Reading a minibinder's interface with a pentatricopeptide repeat protein

A histidine on one of the target's helices lies among leucine, tyrosine and aspartate side chains of the starting binder. The target is a pentatricopeptide repeat-containing protein from a flowering plant, and the binder is a 63-residue miniprotein with two helices joined by a loop. All structures and binding outcomes here are computational estimates, and none has been measured.

Target sequence: MLILLRRVKHSIPQSFFLRQIGFANSDLTVRSYLSGPASSPSLSIWRRKKEMSKEGLIAAKELKRLQTKLVRLDRFIASHVSRLLKSDLVSVLAEFQRQDQVFLCMKLYEVVRREIWYRPDMFFYRDMLMMLARNRRVDETKKVWGDLKREGVLFDQHTFGDLVRAFLDNELPVEAMRLYGEMRDSPDPPLSLPFRVMLKGLVPYPELRERVKDDFLELFPGMVVYDPPEDLCEESDDEARTDSDLE

Starting binder: QRLSPEEIEFLLYLLYRILYRQYERLEYERRDNGDSDEDREYDEEYFKERYSVMKKRILKRYQ

Predicted structure:
Amino acid sequence: MLILLRRVKHSIPQSFFLRQIGFANSDLTVRSYLSGPASSPSLSIWRRKKEMSKEGLIAAKELKRLQTKLVRLDRFIASHVSRLLKSDLVSVLAEFQRQDQVFLCMKLYEVVRREIWYRPDMFFYRDMLMMLARNRRVDETKKVWGDLKREGVLFDQHTFGDLVRAFLDNELPVEAMRLYGEMRDSPDPPLSLPFRVMLKGLVPYPELRERVKDDFLELFPGMVVYDPPEDLCEESDDEARTDSDLE
Amino acid sequence: QRLSPEEIEFLLYLLYRILYRQYERLEYERRDNGDSDEDREYDEEYFKERYSVMKKRILKRYQ
């Protein structure tokens, strides 16, 4: 093992190899692996905490109390929230995302982005978009997407598949198709999995589904698309319509 | 450029390690949100497909 590892290290630089097979240096997972612990501080700051600190709990309680008092709310954010530890601030934001507190999430989202020296990673933006999808917040989704694009944040195929599933599960096919377009324009090489997620979630939207199916079969020739069985309720609806006419 | 079987084995080992760390990160990021069977299946399918695609590229390019 050690002798083999020495010989291969001299033959091919790891960063060069990863770039050649489609791993971009901007991939946060790849950067963390290649650079070792020194590159981890930005990732560890944005990792979700499972438990909220006492300071985070106090801030969360006060924010919820003040959310109907906009002047006091903004003052509290400027004076107390902006001075929280970054880990506490991220934990409070994550709790509000879990609670579907969209208004407070958008307030803290701006604090995290503008008053913190570290650039948020793709998981920060993914978690915001997942919460916005659950709450069907189209305008805020467009804002957050614009922000992450300006920051140069790149999603992988896994994250695109998660997001399109979330939007389709919440009956937002237009937003799912917009994300699908962004995935197709992404430098991350395509996988079949996000297309299969789209094809499953687009069953209620057959015109959109056919467009994705055409793209899928072009990119992955020889793969089979499972079409759902025809709905027997449609035949029953036709029969029920006939019976109702006889009334 | 051709590589020895030993060099290819090391590249596949590096690929596996990188993708496994990515999978660990994904699992960690889901733990508080009620890790569902559907989410676990999705994450596993992603890992398997990503490894298969990249392994094929390595073999095609260097073998």

Every change is made in the binder. Each variant is built from and compared with the reference, the best design so far, which begins as the starting binder.

Problem. In the binder, R25 on helix 1 rests against target L43 and F123, and loop residue D32 forms a salt bridge with target K50. Is the predicted effect of R25K/D32N on affinity positive, negative, or null?

Solution. Strongly negative. The variant finds no reliable pose. Lysine keeps the charge at 25 while asparagine removes it at 32, but this pair cannot separate their effects.

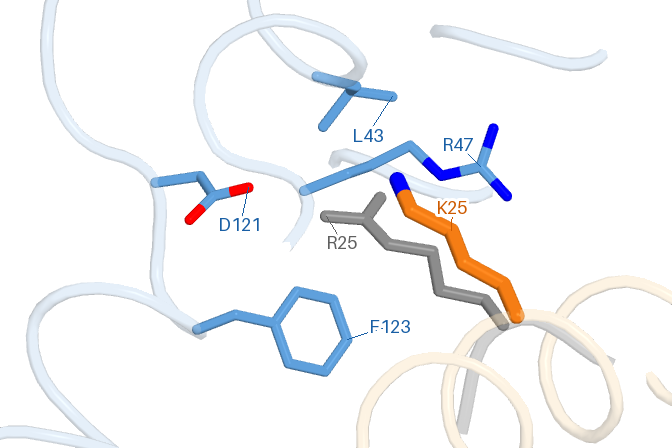
R25K on the reference pose near target L43 and F123, with the old side chain gray, the new one orange and target residues blue. Throughout, dashed lines are the polar contacts of just the one model drawn; some don't hold up in repeat predictions, and the text doesn't count them.

Problem. On binder helix 2, Y42 hydrogen-bonds to the backbone of target H158 and D162 and nestles against G161, L193 and V197. Binder R50 pairs with target D188 and touches L191. True or false: Y42I/R50N strengthens predicted binding.

Solution. False; predicted binding gets much weaker, with no dependable pose. Isoleucine lacks the ring and hydroxyl, and asparagine lacks the charge, so either could be responsible.

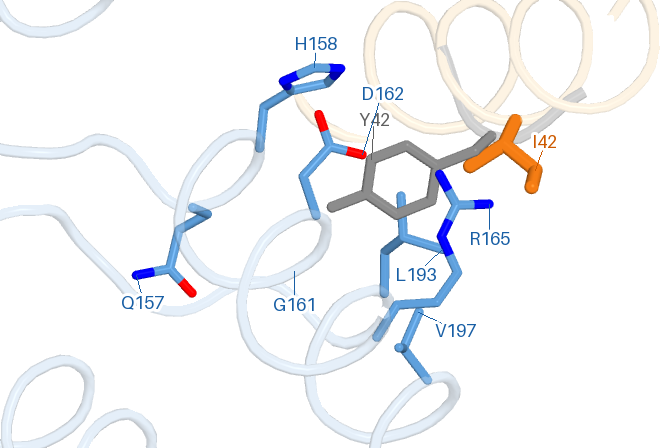
Y42I on the reference pose, with target H158, D162, L193 and V197.

Problem. Binder D32 pairs with target K50. Give a verdict on D32N alone: tighter, looser, or the same predicted binding?

Solution. Much looser, and the binder has no settled placement. Asparagine is similar in size but neutral, suggesting that the starting pose relies on this salt bridge. This change could account for the R25K/D32N result, leaving R25K unjudged.

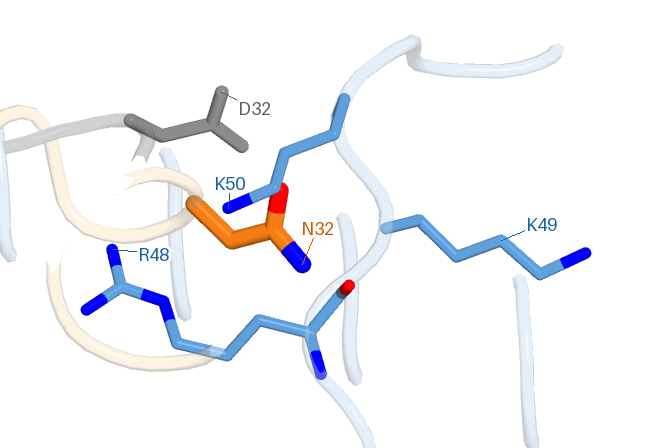
D32N on the reference pose, beside target R48, K49 and K50.

Problem. Binder Y42 lies between target H158 and the hydrophobic L193 and V197. How does Y42M alter predicted recognition of the target?

Solution. Recognition worsens sharply, and no trustworthy pose emerges. Methionine is hydrophobic and flexible, but probably cannot replace tyrosine's flat shape and hydrogen bonding.

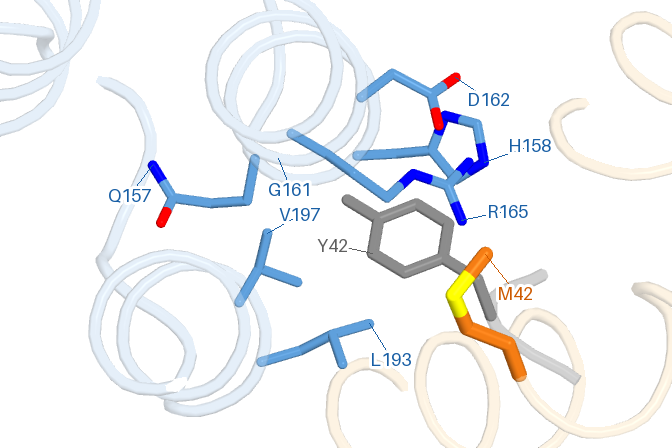
Y42M on the reference pose, with target H158, G161, L193 and V197.

Problem. E49 on binder helix 2 touches target L191, hydrogen-bonds to S192 and the backbone of S192 and L193, and pairs with R196. Is the predicted effect of E49N on affinity positive, negative, or null?

Solution. Strongly negative, leaving the pose uncertain. Asparagine is shorter and uncharged, so it plausibly loses both the salt bridge and the reach to that backbone.

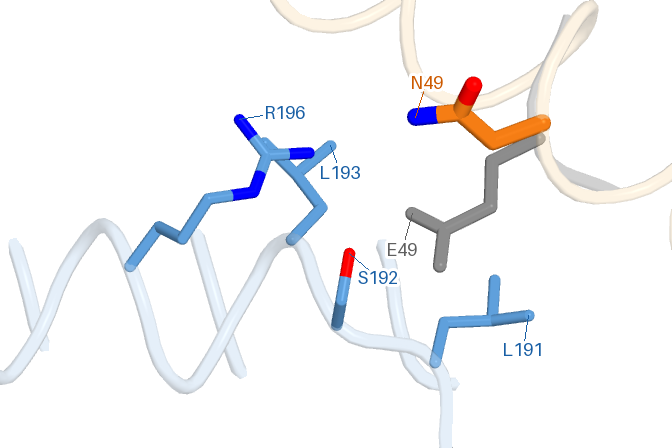
E49N on the reference pose, near target L191, S192, L193 and R196.

Problem. Q22 on binder helix 1 leans against target T29. True or false: Q22K strengthens predicted binding.

Solution. False; predicted binding gets far weaker, without a credible pose. The added charge may be poorly accommodated, though the modest original contact does not explain so large a loss.

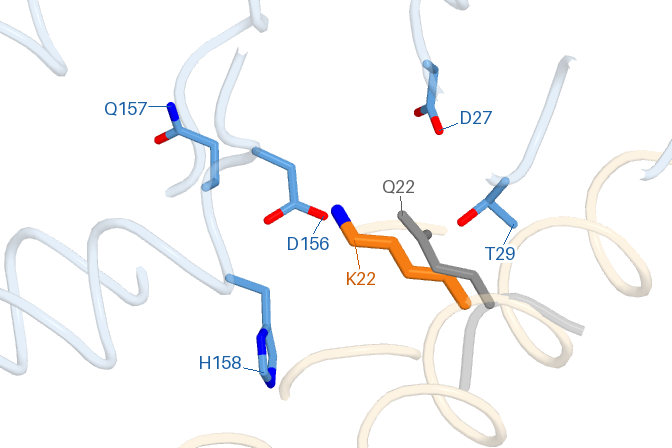
Q22K on the reference pose, with target D27, T29 and D156.

Problem. On binder helix 1, F10 contacts target L5 and V8, while R31 has no persistent partner. Give a verdict on F10G/R31W: tighter, looser, or the same predicted binding?

Solution. Much looser, with no clear pose. Glycine removes a hydrophobic ring and tends to destabilise helices, making it a natural suspect, but the bulky tryptophan may also contribute.

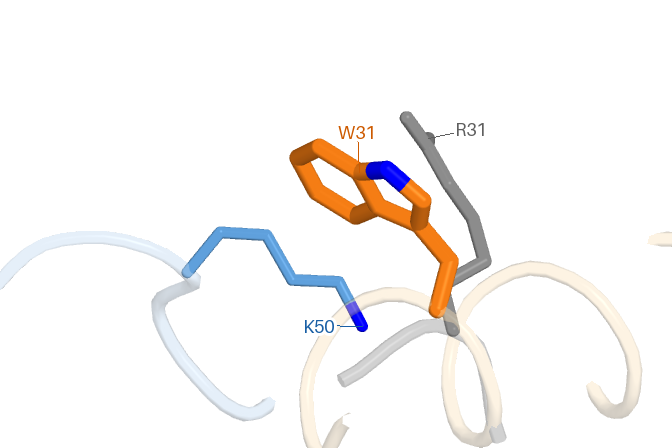
R31W on the reference pose, near target K50.

Problem. R57 on binder helix 2 hydrogen-bonds to the backbone of target I21 and touches P189. How does R57W alter predicted recognition?

Solution. Recognition improves, and this variant becomes the reference. The pose shifts, placing W57 against target I12, P13 and F16, a nonpolar patch that probably suits an indole ring. Binder E7 gains a salt bridge with target R7 and binder L11 meets target V8, while binder L15 leaves target F23. The benefit may thus extend beyond the new ring.

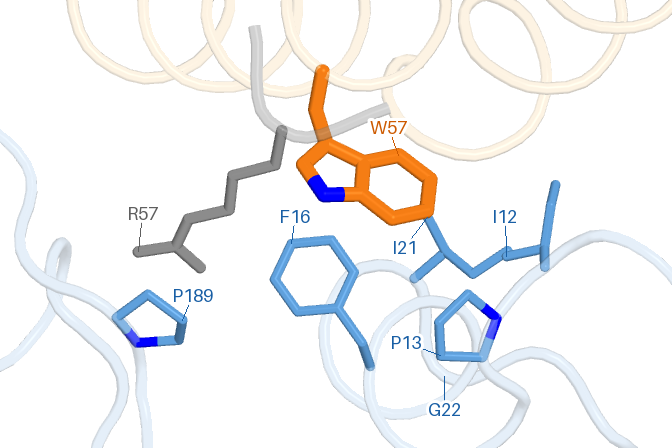
R57W with target I12, P13, F16, I21 and P189.

Problem. On binder helix 1, E6 makes no lasting contact, and L26 sits against target F123 and H158. Is the predicted effect of E6V/L26H on affinity positive, negative, or null?

Solution. Positive, so the reference now carries both changes along with R57W. H26 keeps leucine's neighbours and adds hydrogen bonds to target D156 and H158, whereas V6 only grazes target L4. A polar ring seems suited to this partly aromatic, partly polar spot, although neither change is tested alone.

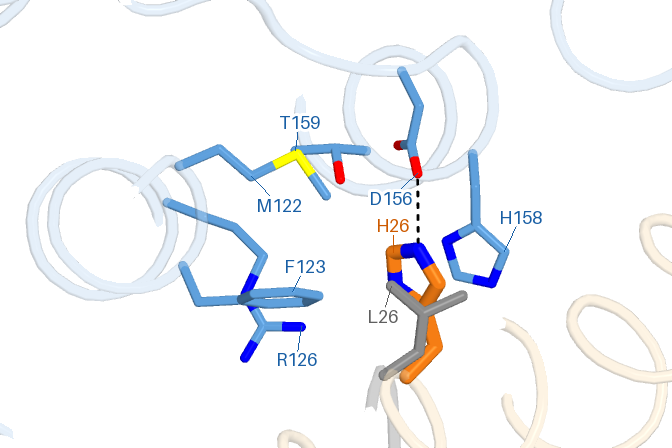
L26H among target F123, D156 and H158.

Problem. E29 on binder helix 1 touches target F123, has a backbone-mediated hydrogen bond with R126, and lies near the like-charged D127. E38 on binder helix 2 pairs with target R165. True or false: E29F/E38L strengthens predicted binding.

Solution. False; predicted binding gets much weaker. The binder adopts a different pose in which neither new side chain holds a contact. Losing the R165 salt bridge may matter, but the changes cannot be separated.

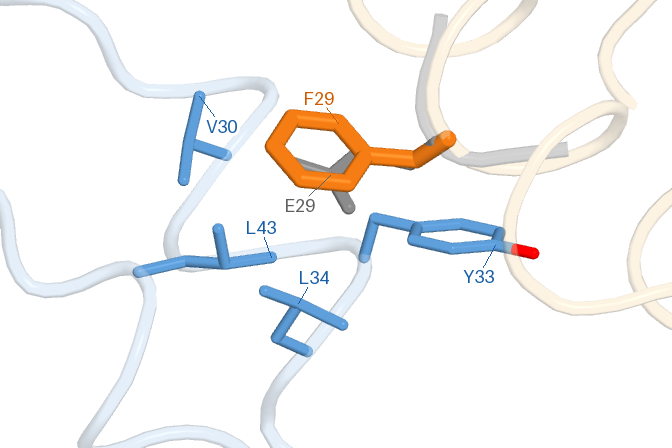
E29F with the old binder overlaid on the new pose, near target V30, Y33, L34 and L43.

Problem. Y46 on binder helix 2 lies against target Q157, H158, L191 and L193, and hydrogen-bonds to the H158 backbone. Give a verdict on Y46N: tighter, looser, or the same predicted binding?

Solution. Much looser. In a shifted pose, N46 touches target H158, L193 and P194 but loses Q157, L191 and the backbone bond. The small amide apparently cannot span the space that tyrosine fills.

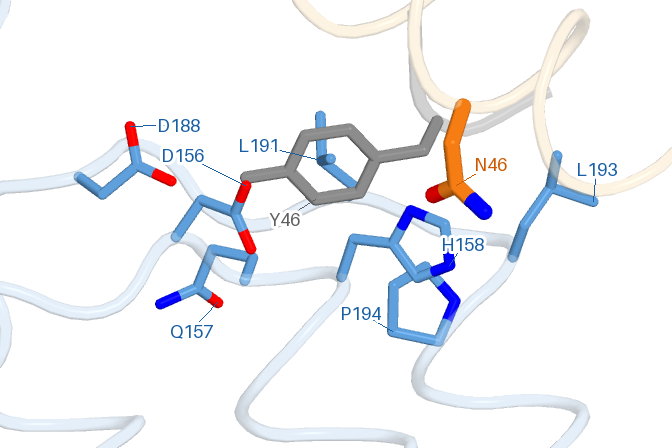
Y46N with target Q157, H158, L191, L193 and P194.

Problem. R30 on binder helix 1 forms a salt bridge with target D162, close to the like-charged R165. How does R30Y alter predicted recognition?

Solution. Recognition worsens greatly. The pose moves, Y30 settles against target R126, and binder H26 loses its hydrogen bond to target H158. The attraction to D162 likely outweighs any repulsion from R165.

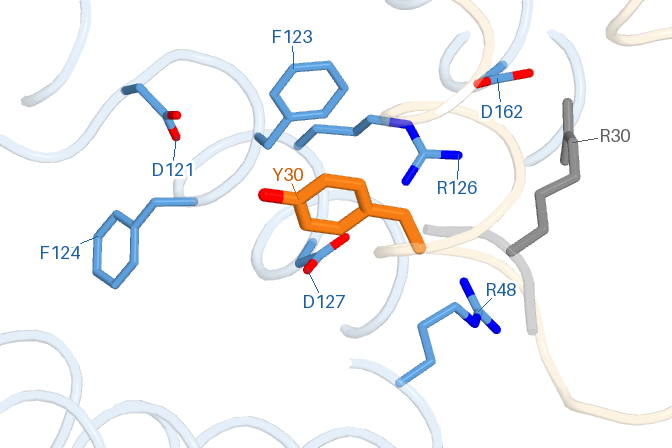
R30Y near target F123, R126 and D162.

Problem. M54 on binder helix 2 contacts target F16, Q20 and I21. Is the predicted effect of M54L on affinity positive, negative, or null?

Solution. Essentially null, and the reference keeps methionine. L54 has no stable target contact, while binder Y28 picks up target K49. Either methionine's contacts contribute little or the new one compensates.

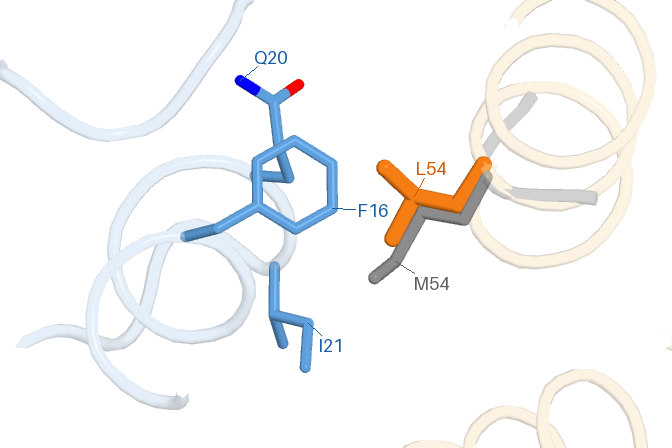
M54L beside target F16, Q20 and I21.

Problem. Binder Y42 still bonds to the backbone of target H158 and fits among G161, D162, L193 and V197. True or false: Y42W strengthens predicted binding.

Solution. False; predicted binding gets weaker. The pose shifts, and W42 touches target R165 and L193 without the backbone bond. Together with the methionine result, this suggests that the site needs tyrosine's particular shape and hydroxyl more than hydrophobic bulk.

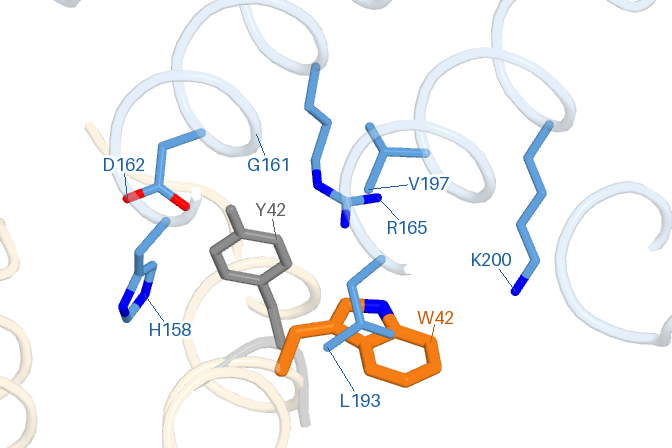
Y42W with target H158, D162, R165, L193 and V197.

Problem. R17 on binder helix 1 skims target G36 and P37. Binder R50 pairs with target D188, hydrogen-bonds to Q20 and the P189 backbone, and touches L191. Give a verdict on R17V/R50T: tighter, looser, or the same predicted binding?

Solution. Looser. V17 gains contact with target Y33, but T50 merely brushes L191. Threonine's inability to reach arginine's polar partners is the likelier cause, though it is not isolated.

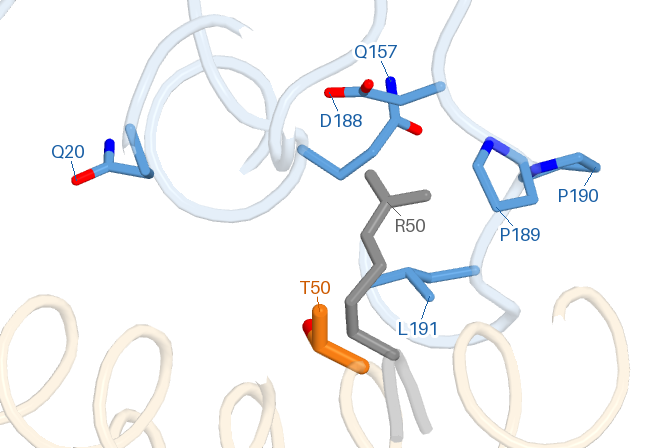
R50T near target Q20, D188, P189 and L191.

Problem. Binder H26 lies against target F123 and H158 and hydrogen-bonds to D156 and H158. How does H26Y alter predicted recognition?

Solution. Recognition is essentially unchanged, so histidine stays. Y26 retains the packing and the bond to D156 but lacks the bond to H158. That bond therefore seems dispensable, and either polar ring appears to serve.

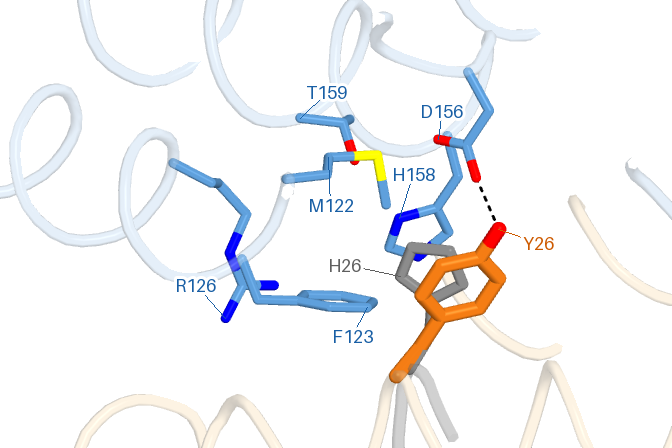
H26Y among target F123, D156 and H158.

Problem. Binder E38 pairs with target R165, and binder M54 touches target F16, Q20 and I21. Is the predicted effect of E38D/M54Q on affinity positive, negative, or null?

Solution. Strongly negative. The pose shifts and neither new residue keeps a regular contact. Aspartate may be too short to hold R165. M54L loses the same contacts at 54 without harm, which points toward E38D, but polar glutamine could carry its own cost.

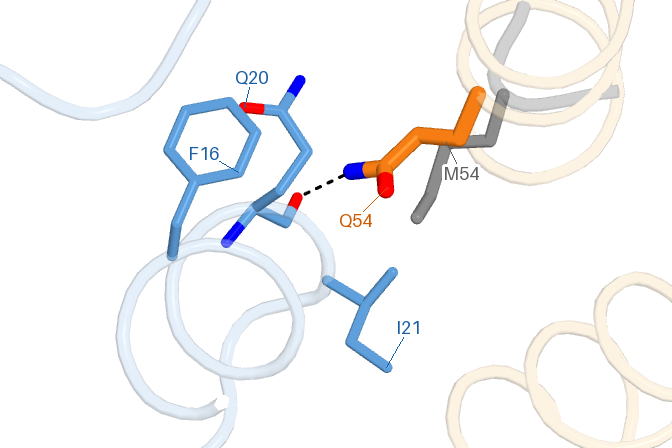
M54Q beside target F16, Q20 and I21.

Problem. In the current reference, binder D32 only lightly contacts target K49 and R98. True or false: D32N strengthens predicted binding in this setting.

Solution. False; predicted binding is essentially unchanged, and aspartate stays. N32 touches target A94 and hydrogen-bonds to R98. The same change is very costly in the starting binder, probably because there it removes a K50 salt bridge that this pose no longer uses.

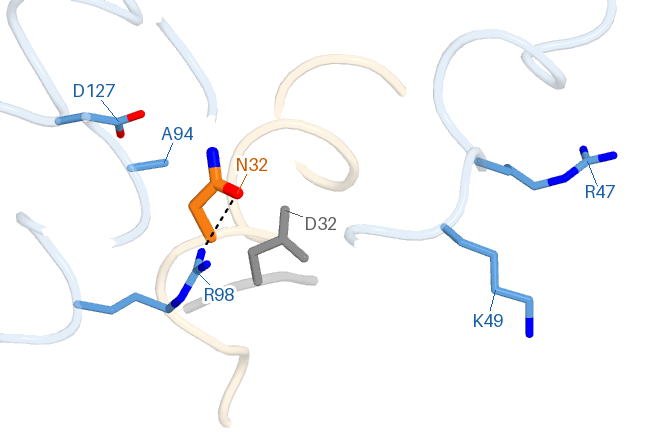
D32N near target K49, A94 and R98.

The best design overall is E6V/L26H/R57W. It is predicted to bind far better than the starting binder, with a confidently modelled interface.

Final binder: QRLSPVEIEFLLYLLYRILYRQYERHEYERRDNGDSDEDREYDEEYFKERYSVMKKWILKRYQ

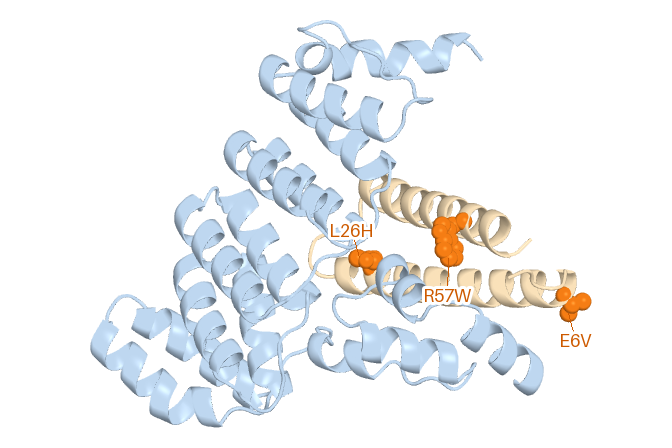
The final complex, with the target pale blue, the binder pale orange and the side chains that differ from the start as orange spheres.

The predictions favor a binder that surrounds target H158. That means tyrosines at binder positions 42 and 46, which combine packing against L193 and its neighbours with hydrogen bonds to the H158 backbone, and histidine or tyrosine at 26, between target F123 and D156. They also favor tryptophan at binder 57, against the target's nonpolar patch around F16.

Around this core, the predictions favor long charged side chains on the binder: R30 for target D162 and E49 for the backbone of target S192 and L193. Binder E38 facing target R165, R50 facing target D188, and F10 against the target's N-terminal leucines also look worth keeping, although that evidence comes only from paired changes.

The changes to avoid are replacing the tyrosine at 42 with methionine or tryptophan, shrinking 46 or 49 to asparagine, swapping the arginine at 30 for tyrosine and, at least in the starting pose, putting lysine at 22. Position 54 tolerates leucine, while the need for a negative charge at 32 appears to depend on whether the pose pairs it with target K50.